A binder for this site on a nuclear transport factor 2 family protein from Gammaproteobacteria had to cover nonpolar and aromatic side chains, spread over helices, strands and loops, while satisfying the charged and polar groups among them. The structures and effects described here came from a structure prediction model, and binding was never measured.

Target sequence: MDTHPLDARIDVRAKPVFDIAQFKRLYQTFDNHTLSKLPELYSPSIVFKDPIHELKGLERLTNYYANFCKPDTYCHFEFIDEIVSSNQAFFHWKMHYSHPKINGGKRLTLNGGTLIKFESHIIYHQDFYDMGAMIYQHLPVLGWVVKKINKHMKEQ

Starting sequence of the 94-residue helical minibinder: SSIDEAIDNILSLIRRRRSELGPEHPNARRIIAELERLFSSFKAKGAFSERELELVAAIFGISPASLLLILAGDDAGSLAEITERGLERIVEAA

Predicted structure:
Amino acid sequence: MDTHPLDARIDVRAKPVFDIAQFKRLYQTFDNHTLSKLPELYSPSIVFKDPIHELKGLERLTNYYANFCKPDTYCHFEFIDEIVSSNQAFFHWKMHYSHPKINGGKRLTLNGGTLIKFESHIIYHQDFYDMGAMIYQHLPVLGWVVKKINKHMKEQ
Amino acid sequence: SSIDEAIDNILSLIRRRRSELGPEHPNARRIIAELERLFSSFKAKGAFSERELELVAAIFGISPASLLLILAGDDAGSLAEITERGLERIVEAA
Repeated sequence: MDTHPLDARIDVRAKPVFDIAQFKRLYQTFDNHTLSKLPELYSPSIVFKDPIHELKGLERLTNYYANFCKPDTYCHFEFIDEIVSSNQAFFHWKMHYSHPKINGGKRLTLNGGTLIKFESHIIYHQDFYDMGAMIYQHLPVLGWVVKKINKHMKEQ
Repeated sequence: SSIDEAIDNILSLIRRRRSELGPEHPNARRIIAELERLFSSFKAKGAFSERELELVAAIFGISPASLLLILAGDDAGSLAEITERGLERIVEAA
């Protein structure tokens, strides 16, 4: 056995570096290929969160994501900016999305971000969307809602 | 889908709360009547327009993205829960 002076202090093969580029590529075309590749990126014990859901385990995440991969839907993430460290990353993105129950199937663009925490695989994933939800939840003003209803009625 | 199967129950929740409000709550009655119209339209058309999505989200006090995720994720349980909380919020503010 060959012992280099640094061998006892450093094992450069202890963990592979998480592949940020692979993560981004997987989400740029969000489809059934994405579903089959999730085990390559995500821990079986993944904790996933978005504004509505908290899901534990890869099976639950896969079932949730399957709703976004149906033939009559479209989902594509355009990555804008990122901040990356050794064990976590944050991405600012636009999501280009269509679904038959929304806007008659016409495409929409939503702004958001994703925090991931990882070792060799992602152990935590949280999606953030536009801050509008927090504003509406903390604005219990019926008058403002009535104004919005009145505006909608005039535009018809 | 589970949303489609739940829509009649959602409408029943809205209609019951509407019938419980008297004429002394004109703003709440208008908001709940509009919510009923929006969900009735959704049942008939199978979709919310972008403007309808924004309006329903505003009535419920959530973001349009949150409502989109509920619909896209086929999450009837969250839709029912958000509807109940939205109705409670409207009545309490009246």

In each round, mutations were made in the best design so far, and the variant was compared with that design.

## Round 1: positions 3, 37 and 70

The binder received Ile3Gln, Arg37Thr and Ile70His. Ile3 had packed on target Lys101, Arg37 had hydrogen-bonded to target His152, and Ile70 had rested against target Ile52. The variant ranked far worse and was dropped. It had no reliable pose. Replacing two nonpolar contacts with polar groups may have contributed, as may shortening the arginine.

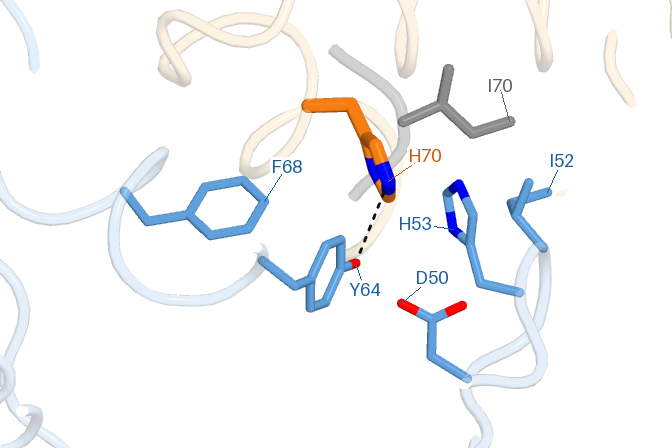
Ile70His near target Ile52, His53 and Tyr64, with the old side chain gray, the new one orange and target residues blue. The close-ups each come from a single predicted structure, whose polar contacts are dashed; some don't hold up in repeat predictions, and the text doesn't count them.

## Round 2: positions 59, 65 and 69

Ile59Leu, Ala65Met and Leu69Thr came next. Ile59 had only grazed target Val145 and Ile149. In helix 4, Ala65 had sat against target Tyr129, and Leu69 against target Asp50, Pro51, Phe68 and Tyr129. By the model, this variant was far less likely to bind, and it was discarded. Its placement was uncertain; methionine might have crowded the tyrosine, or threonine left leucine's space underfilled.

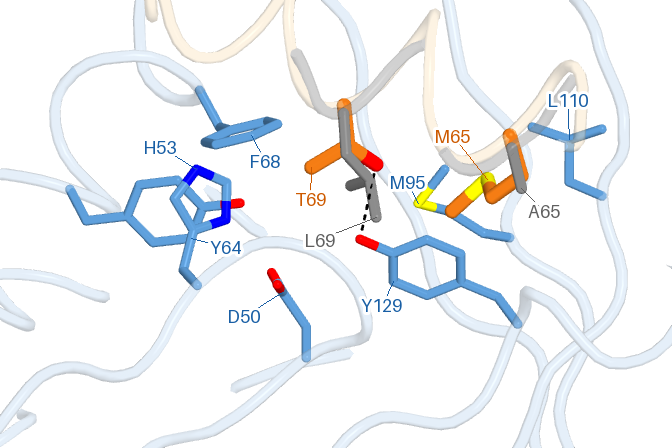
Leu69Thr and Ala65Met with target Asp50, Phe68 and Tyr129.

## Round 3: positions 31, 46 and 68

This round combined Ile31Ala, Gly46Arg and Leu68Phe. Ile31 had covered target Leu142, Val145, Val146 and Ile149, and Gly46 had brushed target Pro100 and Lys101. Leu68 had nestled among target Tyr97, Ile102 and Leu110. Predicted affinity was much lower, so none was kept. No dependable pose emerged. A rigid ring may have fitted poorly in leucine's place, though the other mutations could equally have been responsible.

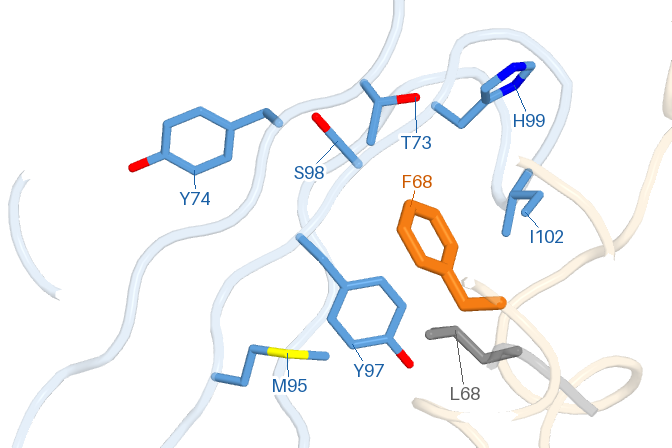
Leu68Phe with target Tyr97, His99 and Ile102.

## Round 4: positions 4, 64 and 72

The mutations were Asp4Gln, Pro64Met and Ala72Gln. Asp4 had formed a salt bridge with target Lys101, Pro64 had lightly touched target Tyr136, and Ala72 had lain against target Phe68 and Tyr97. The set was predicted to destabilize the complex greatly and was left behind. The model could not place the binder confidently. Losing the charge pair and putting an amide against aromatic rings were both plausible costs.

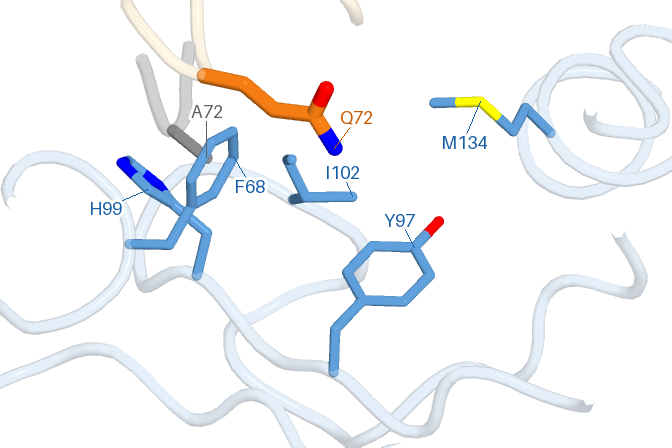
Ala72Gln with target Phe68, Tyr97 and His99.

## Round 5: positions 1, 48 and 61

Ser1Tyr, Phe48Gln and Gly61His all fell in binder loops. Ser1 had skimmed target Lys101, and Gly61 target Tyr136 and Gln137, while the backbone of Phe48 had hydrogen-bonded to the backbone of target Lys101 and Asn103. The variant ranked much worse and was rejected, with no trustworthy pose. Glutamine could make the same backbone bonds, so any harm at position 48 was probably indirect, perhaps through the loop's shape.

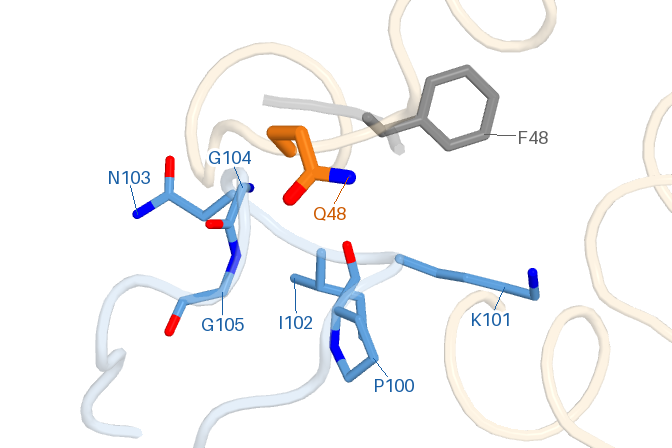
Phe48Gln, laid onto the earlier design's pose, beside target Lys101, Ile102 and Asn103.

## Round 6: positions 54 and 68

Glu54Arg was paired with Leu68Glu. Glu54 had just reached target Lys148, and Leu68 had packed on target Tyr97, Ile102 and Leu110. This variant was predicted to bind far more weakly and was not retained.

Arg54 still only grazed Lys148. Glu68 hydrogen-bonded to Tyr97 and touched Ile102, but no longer Leu110. Binder Ser63 and Ser66 gained hydrogen bonds to target Asp130, while binder Glu50 lost its bond to target Asn103. The new bonds probably could not repay the cost of stripping water from a carboxylate in nonpolar surroundings.

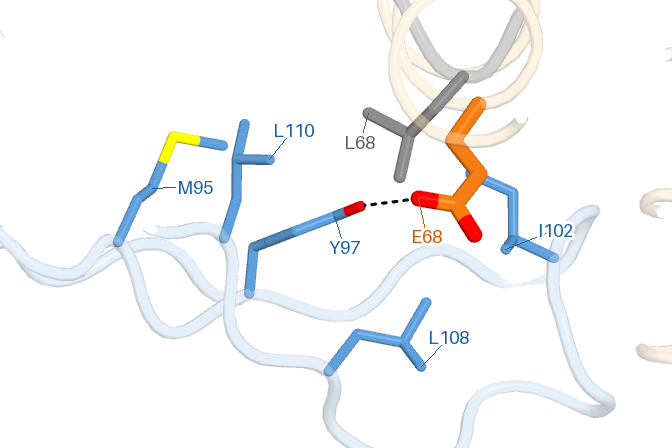
Leu68Glu with target Tyr97, Ile102 and Leu110.

## Round 7: positions 54, 75 and 89

Glu54Arg returned, with Asp75Ser and Arg89Lys. Glu54 had brushed target Lys148, Asp75 had hydrogen-bonded to target His53, and Arg89 had made no lasting target contact. Predicted affinity was higher, and all three were carried forward.

Arg54 hydrogen-bonded to the backbone of target Met131, Ser75 preserved the His53 bond, and Lys89 stayed clear of the target. Binder Leu53 now packed on target Ile102, and binder Leu68 on Met131. These additions may have helped, although no mutation was isolated. The result also pointed to Leu68Glu as the likelier problem in round 6.

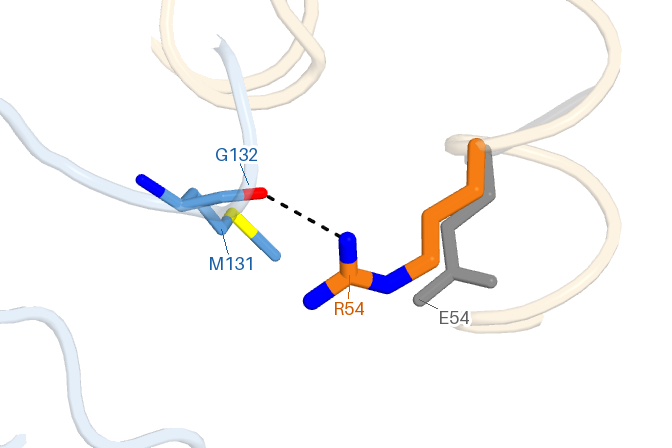
Glu54Arg beside target Met131 and Gly132.

## Round 8: positions 54 and 93

Arg54Trp and Ala93Met introduced large nonpolar side chains. Arg54 had bonded to the backbone of target Met131, and Ala93 by then had no stable contact. The pair ranked far worse and was abandoned.

Trp54 lay against target Tyr136, and Met93 hardly reached target Val141 and Leu142. The backbone bond disappeared, as did the packing of binder Leu53 and Leu68 on target Ile102 and Met131, respectively. The added bulk seemingly disturbed more than it contributed.

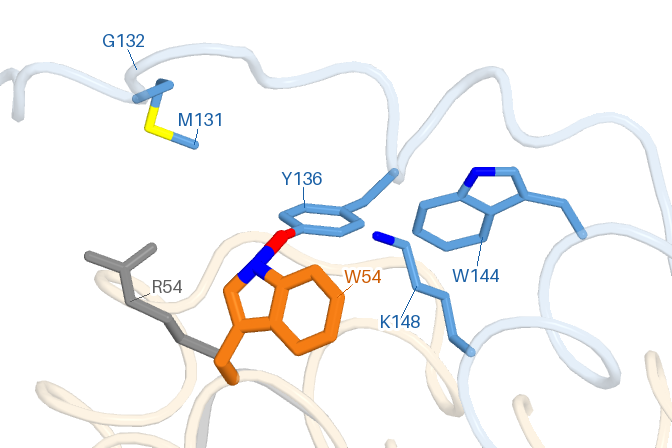
Arg54Trp with target Met131, Tyr136 and Trp144.

## Round 9: positions 48, 65 and 72

Phe48Gln was tried with Ala65Pro and Ala72Ser. Phe48 had paired its backbone with target Lys101 and Asn103; Ala65 had touched target Tyr129, and Ala72 target Phe68 and Tyr97. The model made binding much less likely, and the variant was set aside. Its pose was unresolved. Proline might have distorted helix 4, and serine's hydroxyl might have suited the aromatic surface less than a methyl group.

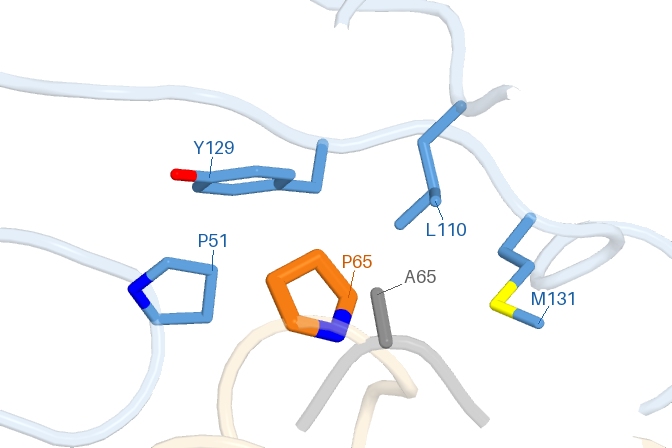
Ala65Pro, laid onto the earlier design's pose, with target Pro51, Tyr129 and Met131.

## Round 10: positions 54 and 55

Arg54Val and Leu55Gln altered neighbors in helix 3. Arg54 had bonded to the backbone of target Met131. Leu55 no longer had a steady partner on the target. The variant was predicted to bind more tightly and became the best design so far.

The binder shifted. Val54 packed on target Met134, His138 and Leu142, while Gln55 grazed target Val145. Binder Glu50 gained packing on Met134 and a hydrogen bond to His138, and binder Ser1 bonded to target Lys101. In exchange, binder Leu53 left target Ile102, and binder Leu68 left target Tyr97 and Met131. Compact valine may have let helix 3 settle where tryptophan had not, though glutamine's share was unknown.

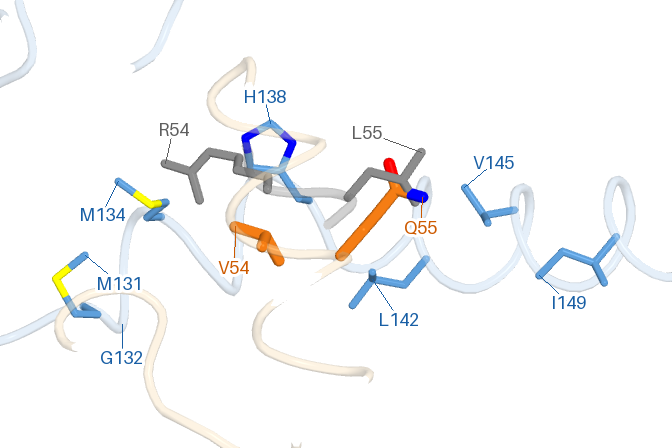
Arg54Val and Leu55Gln with target Met134, His138, Leu142 and Val145.

## Round 11: positions 34 and 46

Glu34Arg accompanied Gly46Arg. Glu34 had no persistent target contact at this stage, and Gly46 had lightly touched target Pro100 and Lys101. A large drop in predicted affinity ruled the pair out. The model found no convincing pose, and the old contacts explained little. Added positive charge or lost glycine flexibility might have mattered.

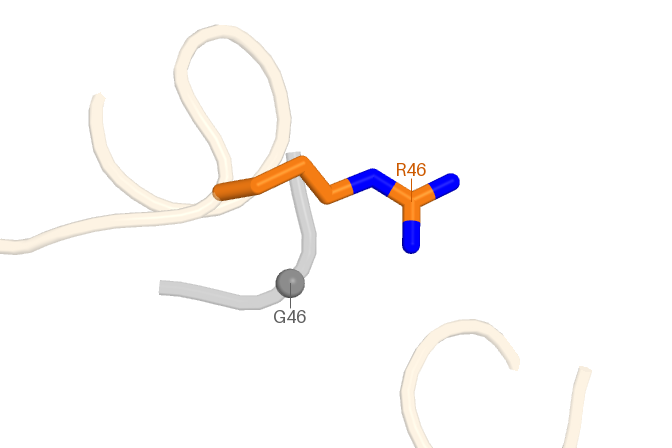
Gly46Arg, with no target residue close enough to be drawn.

## Round 12: positions 34 and 72

Glu34Gln and Ala72Thr replaced one residue without a steady contact and one that had packed on target Phe68 and Tyr97. The variant ranked much worse and was dropped, again lacking a reliable pose. Threonine, polar and branched next to the backbone, may have suited both the helix and the aromatic surface poorly, but Glu34Gln could not be excluded.

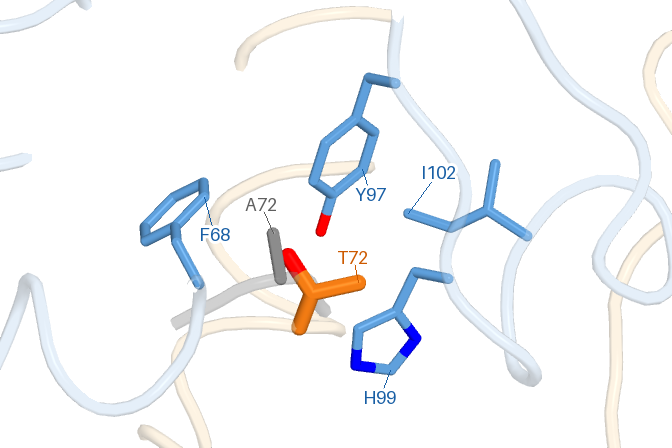
Ala72Thr, laid onto the earlier design's pose, with target Phe68 and Tyr97.

## Round 13: positions 64 and 69

Pro64Met was combined with Leu69Ile. Pro64 had come to rest on target Met131 and Ile135, and Leu69 on target Asp50, Pro51 and Tyr129. Together they were predicted to destabilize the complex severely, and neither was kept. The binder's position was uncertain. Both replacements were nonpolar, which suggested that shape mattered, whether proline's ring or leucine's branching.

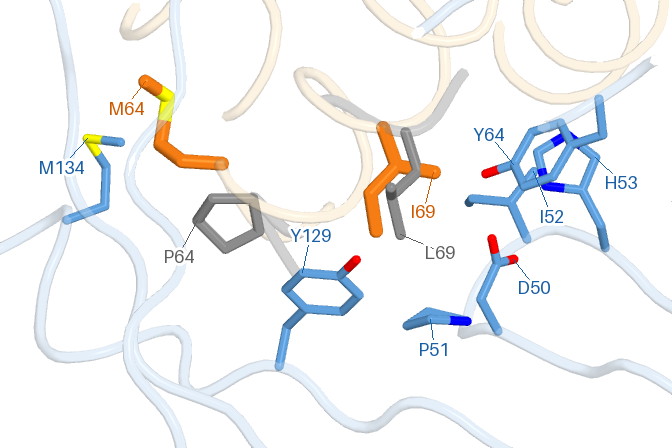
Leu69Ile and Pro64Met with target Asp50, Pro51, Tyr129 and Met134.

## Round 14: positions 55 and 72

The binder took Gln55Ile and Ala72Phe. Gln55 had skimmed target Val145, and Ala72 had lain on target Phe68 and Tyr97. The variant was predicted to bind more weakly, so the best design so far stood.

Ile55 made no lasting contact. Phe72 kept alanine's partners and added target Thr73, Ser98, His99 and Ile102. Binder Leu68 regained Tyr97 but lost target Ile102 and Leu110, and binder Ser1 lost its bond to target Lys101. The ring may have won its contacts by displacing the leucine.

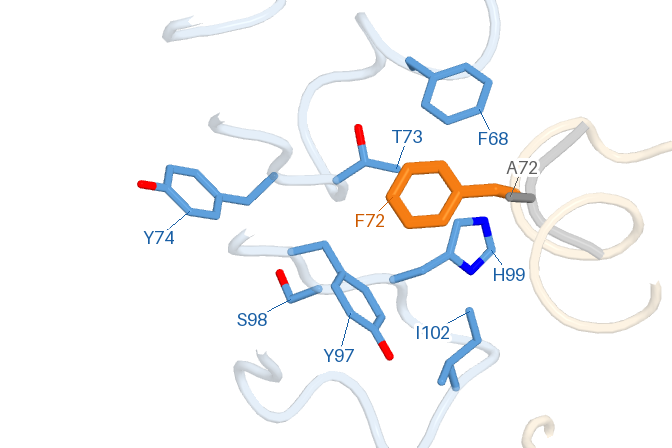
Ala72Phe with target Phe68, Tyr97, His99 and Ile102.

## Round 15: positions 4 and 68

Asp4Trp came with Leu68Ile. Asp4 had made the salt bridge to target Lys101, and Leu68 had packed on target Ile102 and Leu110. Predicted affinity fell a long way, and the pair was discarded.

Ile68 kept both partners. Trp4 merely packed on Lys101, which also lost its contacts with binder Ser1 and Ile3. The loosened hold on this lysine seemed the likelier cause.

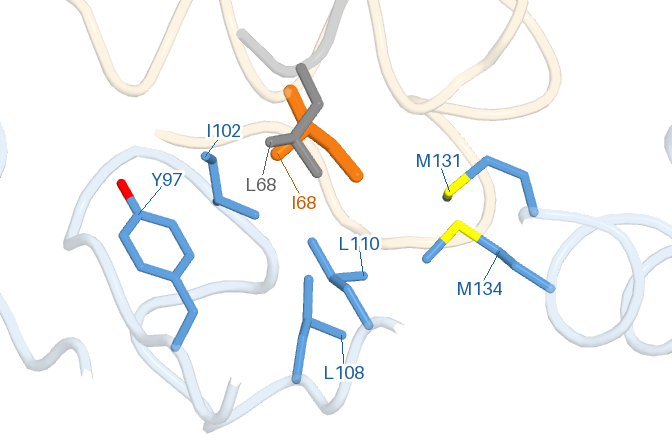
Leu68Ile with target Tyr97, Ile102 and Leu110.

## Round 16: positions 53 and 55

Leu53Ile and Gln55Gly changed residues that had only brushed target Met134 and Val145, respectively. By the model, the variant was much less likely to bind, and it was not adopted. No credible pose was obtained. Such light contacts did not explain the loss, but glycine in particular could have weakened helix 3.

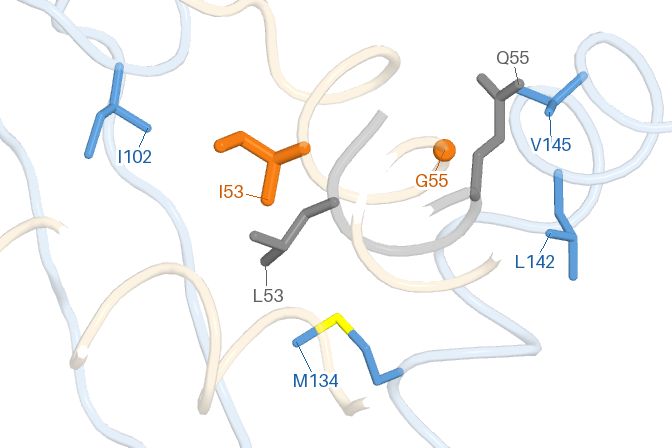
Gln55Gly and Leu53Ile with target Ile102, Met134 and Val145.

## The resulting design

The best design overall came from round 10 and differed from the start by Glu54Val, Leu55Gln, Asp75Ser and Arg89Lys. It ranked far better than the start, and its predicted interface was confident.

Final sequence: SSIDEAIDNILSLIRRRRSELGPEHPNARRIIAELERLFSSFKAKGAFSERELVQVAAIFGISPASLLLILAGDSAGSLAEITERGLEKIVEAA

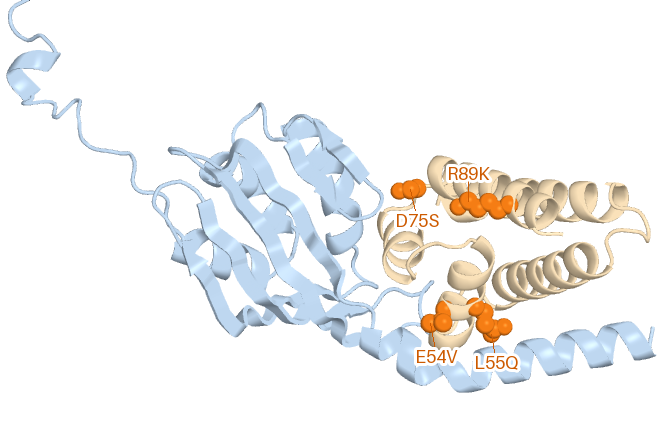
The final complex, with the target pale blue, the binder pale orange and side chains that differ from the start as orange spheres.

The predictions favored a closely fitted, largely nonpolar face on binder helix 4: Pro64 on target Met131 and Ile135, Ala65 on target Tyr129, Leu68 on target Ile102 and Leu110, Leu69 on target Pro51 and Tyr129, Ile70 on target Ile52, and Ala72 on target Phe68 and Tyr97. In helix 3, they favored compact valine at position 54, against target Met134, His138 and Leu142, together with glutamine at 55.

Polar contacts completed the interface. Target Lys101 was held by the carboxylate of binder Asp4, helped by Ser1 and Ile3. The backbone of binder residues 48 and 50 engaged the target's Lys101 to Asn103 loop, binder Glu50 bonded to target His138, and binder Ser75 to target His53.

Because mutations always came in groups, each single preference remained an inference. The predictions argued against charged, polar or bulkier replacements on the nonpolar face of helix 4, tryptophan at 54, glycine within helix 3, and giving up the salt bridge to target Lys101.